Designing a minibinder against a SnoaL-like domain-containing protein

Target sequence: MTVTTTAAEVEFGLLYAEVQQFYSRQMQLFDSFEAEPWAQTFTEDAVFDVPTLPAPVVGRAALASNVRRNAEVHAGSGELLRHWLGMLDARQQSDGTVHTRSYALVYLTPRGGEPRVHRVCVMEDVLVPAPGGWQVAHRLVTRDDLP

Starting binder sequence: SKKQTKKLVKGLSPPKQKEANRILKQIAALEKERAEKIAAYQKAIAPLGNDEDSMQGMFVTFDFEAQMDPINKKLTLLEFQLYFLLVMM

Predicted complex (target, then binder):
Amino acid sequence: MTVTTTAAEVEFGLLYAEVQQFYSRQMQLFDSFEAEPWAQTFTEDAVFDVPTLPAPVVGRAALASNVRRNAEVHAGSGELLRHWLGMLDARQQSDGTVHTRSYALVYLTPRGGEPRVHRVCVMEDVLVPAPGGWQVAHRLVTRDDLP
Amino acid sequence: SKKQTKKLVKGLSPPKQKEANRILKQIAALEKERAEKIAAYQKAIAPLGNDEDSMQGMFVTFDFEAQMDPINKKLTLLEFQLYFLLVMM
């Protein structure tokens, strides 16, 4: 049996690999608390939407500031964090953006302790083309532990 | 919900719990300030028949919205900071 791969299928495979690489890099930046490089993976006016908040957060500067503050508190905890994205679904749109949906598992390892799943979230993004790859223009995050 | 938030804060390590409580105090203070400004607005607009579209009503309403914007913006940022601490960090 011969498998015939179309140009469209090859293009999707390359897109998928680029998006997965983007998220892998983004999550490792987040885990390392590299606030400015992490924030640069978002557009300048990116919208970070969490439905339980009174309003979405707008702007790369707010995202960077938040990570910087939390890095200080986290350093005092002695805990290790890993943000693991999986089950990535990526759909290219006619306008050149990519809409993604993935599961975000937040693992936490206390000092001297066992790793555990801290949170499970669904992450839905709009990615836009940018110099050097992709940027997040819109992120919606929902939590499995909320009704 | 405040009940869900309180439960999540209790699950944090001590330094993160301390920070979450600091943020919650700031949120509570801003919510009180917001409530006071809402009450002041209601007192200012009532003698105008609650007419937001009159000349005087538009000035009162514009001033109120200008005072509320920075409070609401700061509340949004504090709630986001708390969310990251409870969920992502």

All structures here were computed, and the binding outcomes are predictions drawn from them, not measurements.

1. The first trial made the substitutions Y83R/F84M in the binder's third helix. Y83 had rested on target V50, and F84 among target F30, W38, F48 and N66. The result was a predicted loss, and the starting design remained the running best. The variant could not be placed reliably, though a charged arginine may have suited the nonpolar V50 poorly.

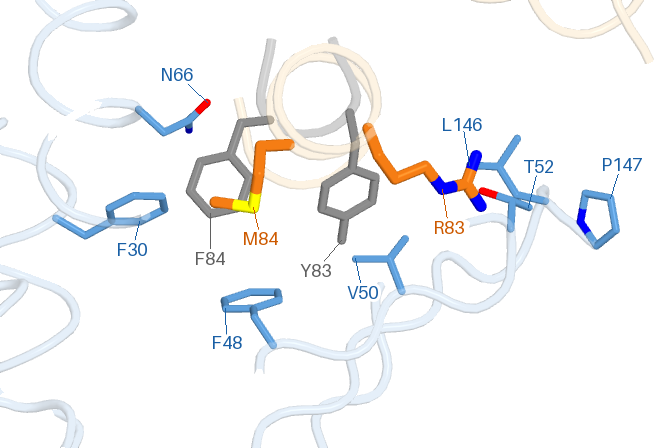
Y83R/F84M near target F30, F48, V50 and N66, with old side chains gray, new ones orange and target residues blue. Here and below, any dashes link polar atoms that lie close in one sampled model; the description keeps to bonds found in a majority of the models.

2. L86M/M88R changed two residues that made backbone hydrogen bonds, L86 to target H118 and R119, and M88 to target H83. M88 also touched target F30. Predicted binding was essentially unchanged, and neither substitution was kept. The bonds survived, plausibly because they needed no particular side chain. R88 added a hydrogen bond to the target's F30 backbone and reached its F33 and L81, while binder M89 shifted away from F30 and F33.

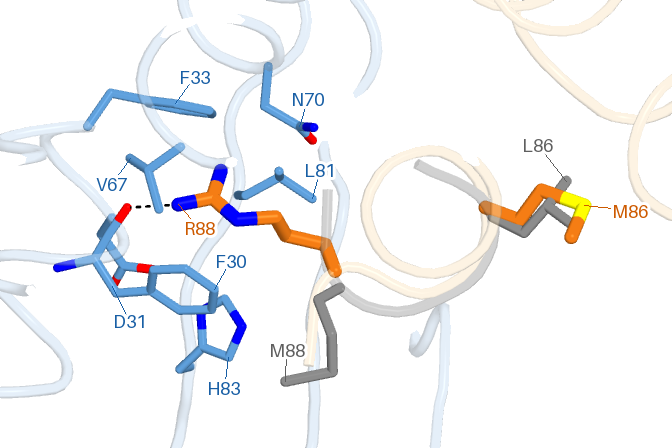
L86M/M88R with target F30, F33, L81 and H83.

3. K16M/F84M paired a substitution in the second helix with methionine in place of the aromatic F84. K16 had lain against target V73 and H74, hydrogen bonding to H74 and forming a salt bridge with target E79. The variant was predicted to bind more weakly and was dropped. M16 kept the packing but lost both polar links, a plausible cost. M84 also traded target F30 for L63, so the effects could not be separated.

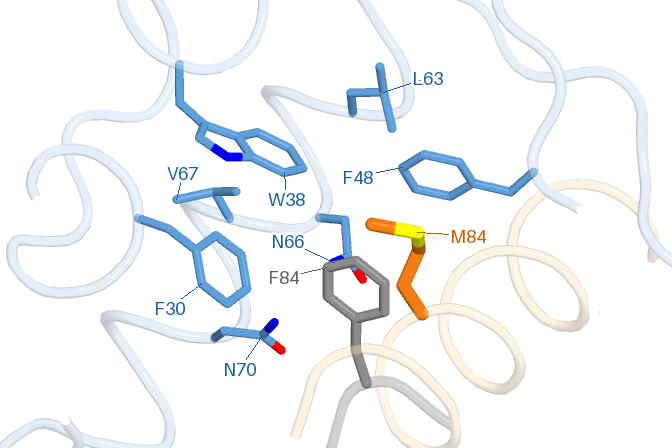
F84M with target F30, W38, F48, L63 and N66.

4. Next came F80V/M88L. F80 had filled a largely hydrophobic site formed by target F48, L53, V57, L63 and N66, while M88 lay on target F30. A large predicted loss ruled the pair out. No dependable model of the complex emerged; valine may have been too small for the site, but M88L could also have contributed.

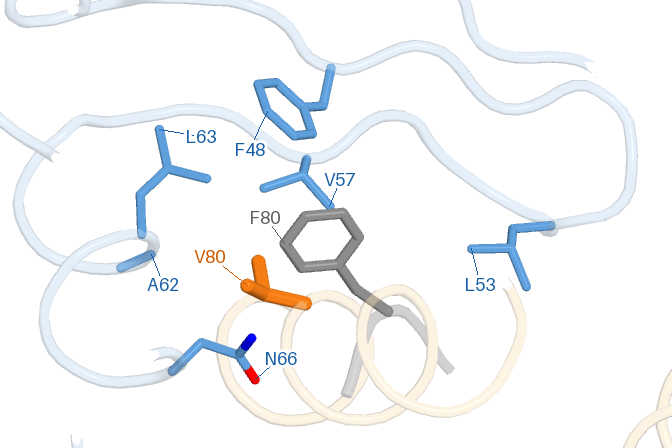
F80V with target F48, L53, V57, L63 and N66.

5. T76M/L85W enlarged two peripheral residues. T76 had only grazed target A55, P56 and V57, and L85 target N70 and V73. The outcome was a predicted loss, leaving the running best unchanged. The binder's placement was uncertain, so crowding by the larger side chains remained only a conjecture.

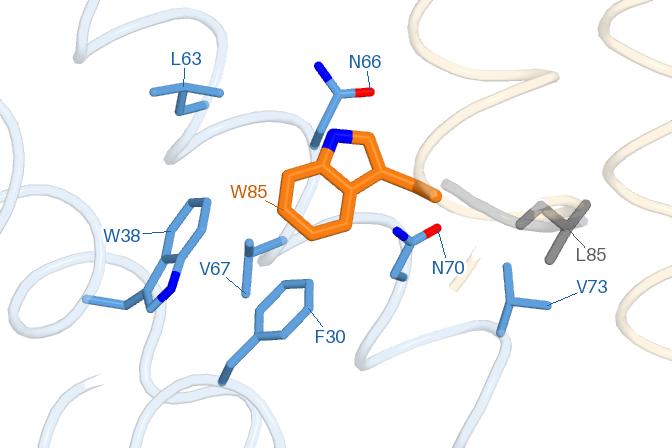
L85W with target N66, V67, N70 and V73.

6. V87W/M89F put aromatic rings at the binder's C-terminal end. V87 had touched target R119 and R143, and M89 target F30, F33, V67, N70 and L81. This variant was predicted to bind more tightly and became the running best. W87 extended to target C121 and D145, while F89 added target A71 and H74. A broad indole can lie against arginines, and a phenyl ring suits aromatic neighbors, so either or both may have helped.

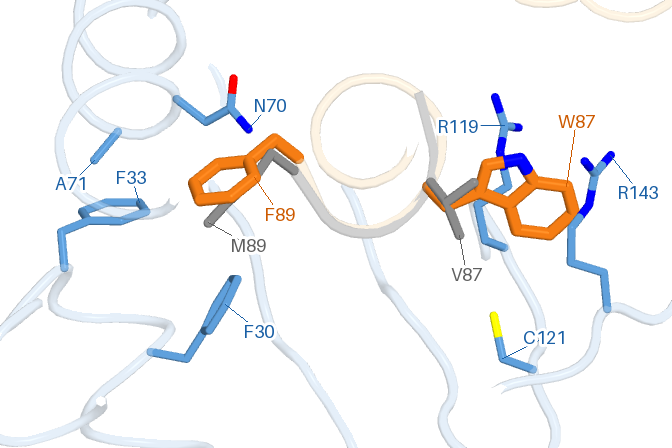
V87W/M89F with target F30, F33, N70, C121, R119 and R143.

7. F84V/F89H altered two phenylalanines that both touched target F30, with F84 also against W38, F48 and N66, and F89 against F33, N70, L81 and their neighbors. Predicted binding stayed about level, and the pair was not adopted. V84 retained only target N66, but H89 hydrogen bonded to target N70 and the F30 backbone, and binder M88 reached target F48. These additions may have offset the lost packing, or the ring at 84 may have mattered little.

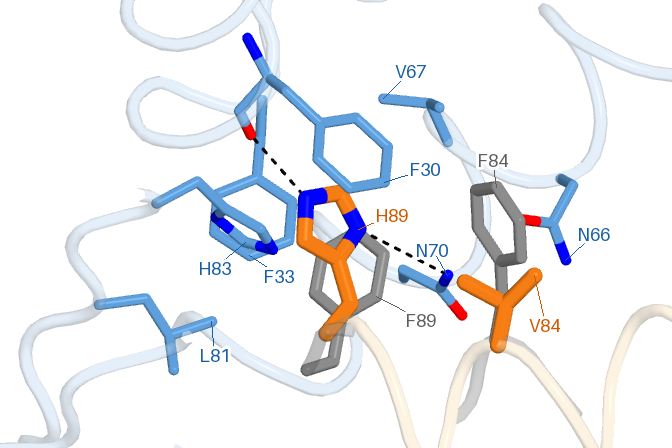
F84V/F89H with target F30, F33, N66 and N70.

8. T76V/Y83W was tried next. In the running best, T76 touched target A55 and V57, and Y83 target V50 and L53. The pair gave a predicted gain and was carried forward. V76 kept only A55, whereas W83 added target F48 and V141 to the tyrosine's partners. The larger ring probably covered this hydrophobic surface more fully, although the trial did not isolate it.

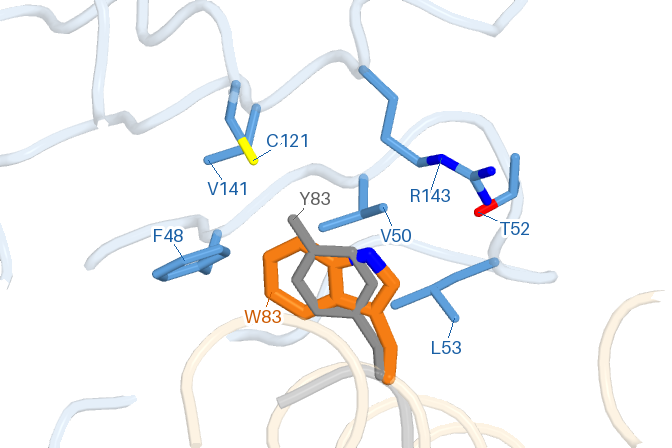
Y83W with target F48, V50, L53 and V141.

9. L86F changed a residue that now engaged the target through a backbone hydrogen bond to R119. The binder was predicted to bind more weakly, so leucine stayed. F86 preserved that bond and made no new contact, while binder L85 slipped off target N70. The contacts offered no clear explanation.

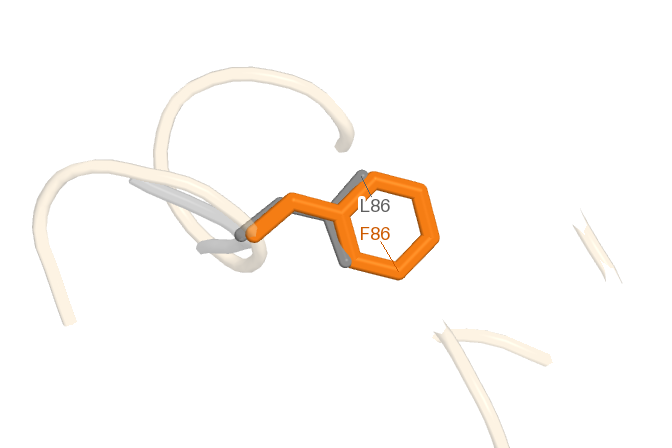
L86F, with no target residue near enough to be drawn.

10. L8A/F80W shrank L8, which lay in the first helix just within reach of target R119, and enlarged F80 in its hydrophobic site. A predicted loss followed, and both were discarded. W80 reached target D49, V50 and P56 and hydrogen bonded to the A55 backbone, but left L63 and N66. Binder F84, L85 and W87 also lost contacts, suggesting that the indole fitted differently and disturbed the helix's seating.

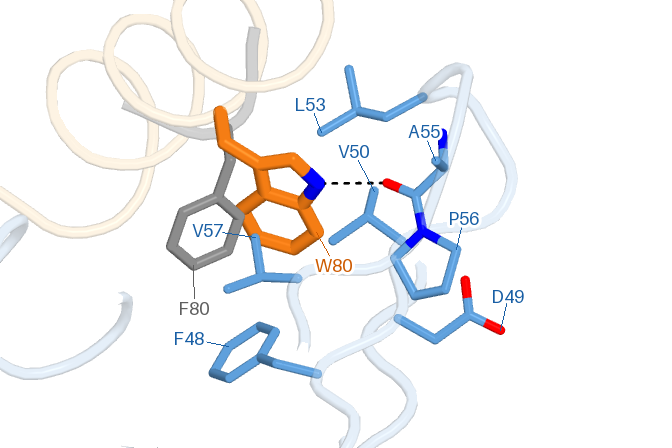
F80W with target F48, V50, L53, A55 and V57.

11. L8I on its own swapped the leucine near target R119 for its isomer. There was no appreciable predicted change, and L8 was retained. I8 was just as marginal a neighbor of R119, consistent with a minor role at the interface.

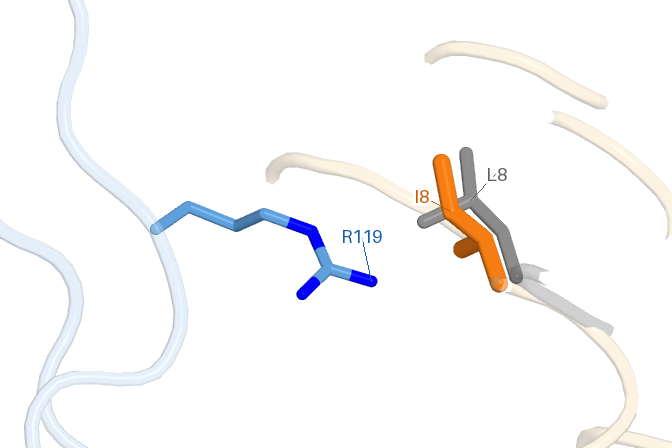
L8I with target R119.

12. F84M was now made alone, replacing a ring that touched target F30, W38, F48, N66 and V67. It brought a predicted gain and entered the running best. M84 touched only F30 and N66, while binder M88 gained target C121 and binder L85 lost target N70. The contacts did not readily explain the gain, though a flexible side chain may have let the helix settle better. The losses in trials 1 and 3 therefore likely came from Y83R and K16M, with the caveat that the background had since changed.

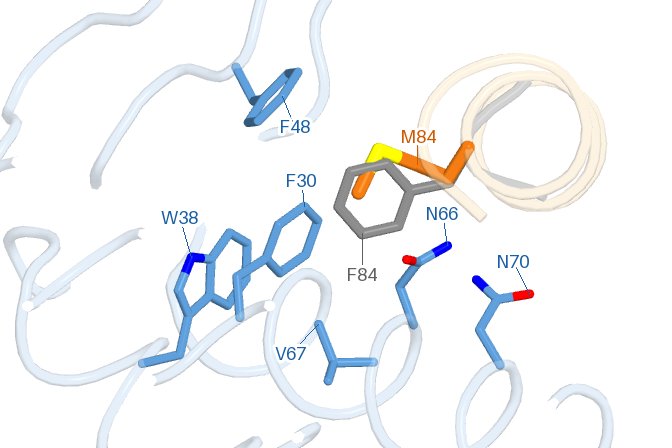
F84M with target F30, W38, F48, N66 and V67.

13. R22P/F80Y replaced R22, which sat near the like-charged target R69, and added a hydroxyl to F80 among target F48, L53, V57 and L63. The variant was predicted to bind far more weakly and was rejected. Its position on the target was unresolved. Proline could have disrupted the second helix, and the hydroxyl could have been costly to bury.

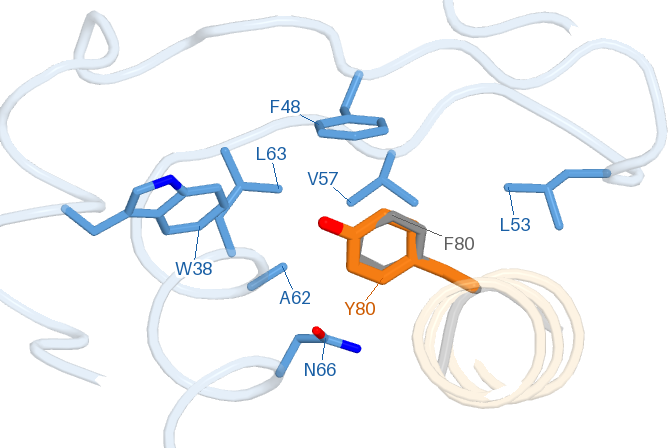
F80Y laid onto the earlier design's pose, with target F48, L53, V57 and L63.

14. K16V/E79W changed binder K16, with its bonds to target H74 and E79, and the binder's own E79, which touched target P54. The predicted loss was large, and the running best stood. W79 still touched P54, but V16 made neither bond and scarcely reached the target. Binder S13 also lost its hydrogen bond to target E79. As in trial 3, losing the lysine's polar links was a likely cause, though never tested alone.

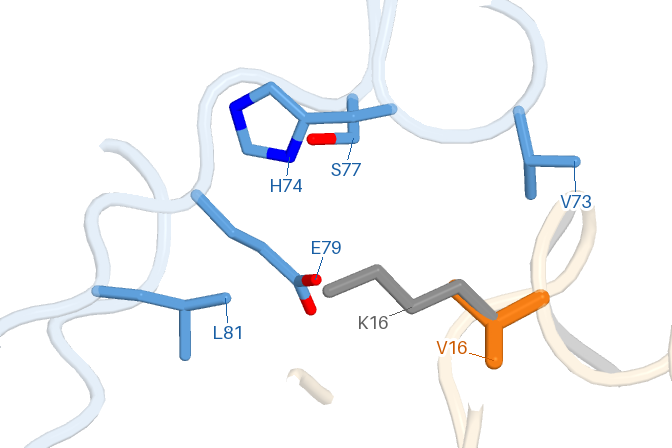
K16V with target V73, H74 and E79.

15. V76T restored the original threonine where valine touched target P54 and A55. Predicted binding hardly moved, and V76 stayed. T76 touched only A55, while binder Q81 gained hydrogen bonds to target N70 and the N66 backbone. This tolerance suggested that Y83W had supplied most of the gain in trial 8.

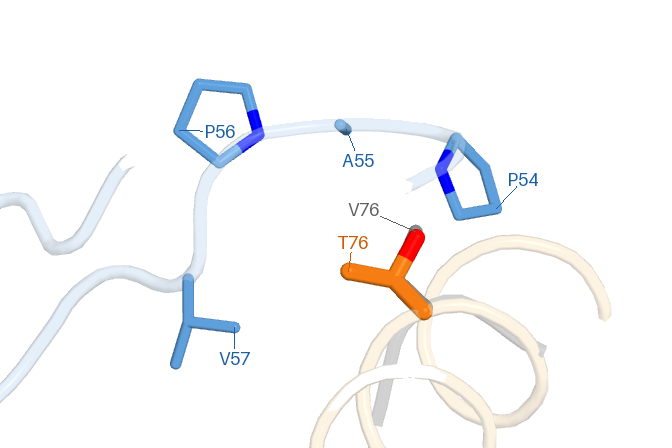
V76T with target P54, A55, P56 and V57.

16. L85Q/F89S introduced polar side chains at L85, on the fringe of target N70, and at F89, which lay against target F30, F33, N70 and L81. The design was predicted to bind more weakly and was set aside. Q85 hydrogen bonded to N70, but S89 left F30 and F33 and only brushed the other two. Since histidine had been tolerated at 89 in trial 7, lost bulk seemed a likelier cause than polarity alone.

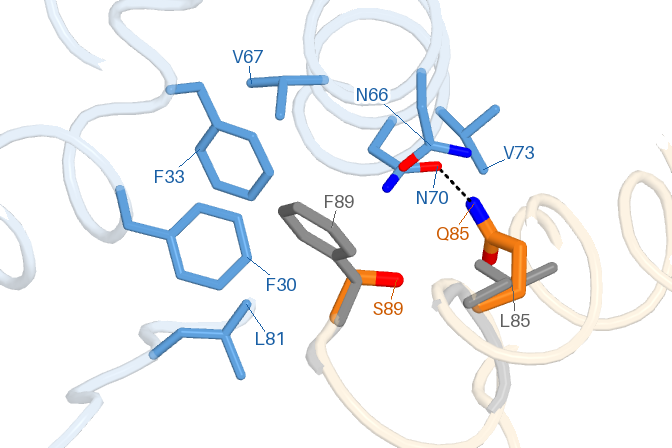
L85Q/F89S with target F30, F33, N70 and L81.

17. E19W/Q81H changed two neighbors of target R69. E19 formed a salt bridge with it and touched target V73, while Q81 lay against it and hydrogen bonded to target N66. This gave a predicted loss and was not kept. H81 preserved the glutamine's contacts, whereas W19 touched R69 and V73 without the charge pairing, and binder S13 lost its bond to target E79. Those missing polar links probably explained the result.

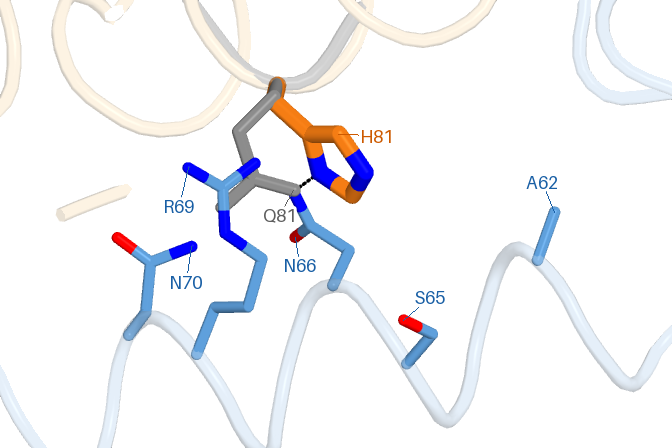
Q81H with target N66, R69 and N70.

The best design overall came from trial 12 and carried T76V/Y83W/F84M/V87W/M89F. It had a confidently modeled interface and was predicted to bind far more tightly than the starting design.

Final binder sequence: SKKQTKKLVKGLSPPKQKEANRILKQIAALEKERAEKIAAYQKAIAPLGNDEDSMQGMFVTFDFEAQMDPINKKLVLLEFQLWMLLWMF

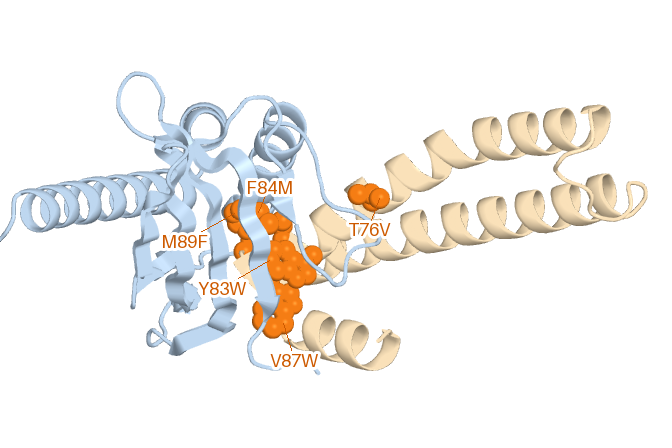
The final complex, with the target pale blue, the binder pale orange and side chains differing from the start as orange spheres.

For this target, the predictions favored an interface carried by the binder's third helix and terminal residue. They favored phenylalanine at 80 in the site around target F48 and L63, tryptophan at 83 over target V50 and V141, and methionine at 84 beside target F30. Tryptophan at 87 against target R119 and R143 was favored together with a ring at 89 near target F30 and F33. Binder residues 86 and 88 supplied backbone hydrogen bonds. On the second helix, the models favored K16 and E19, complementing the charges of target E79 and R69, while positions 8 and 76 tolerated conservative swaps.

The predictions argued against phenylalanine at 86 and, less certainly because these came in pairs, against replacing F80, removing the charge at 16 or 19, placing arginine at 83 or proline at 22, enlarging 76 and 85 together, or shrinking 89 to serine.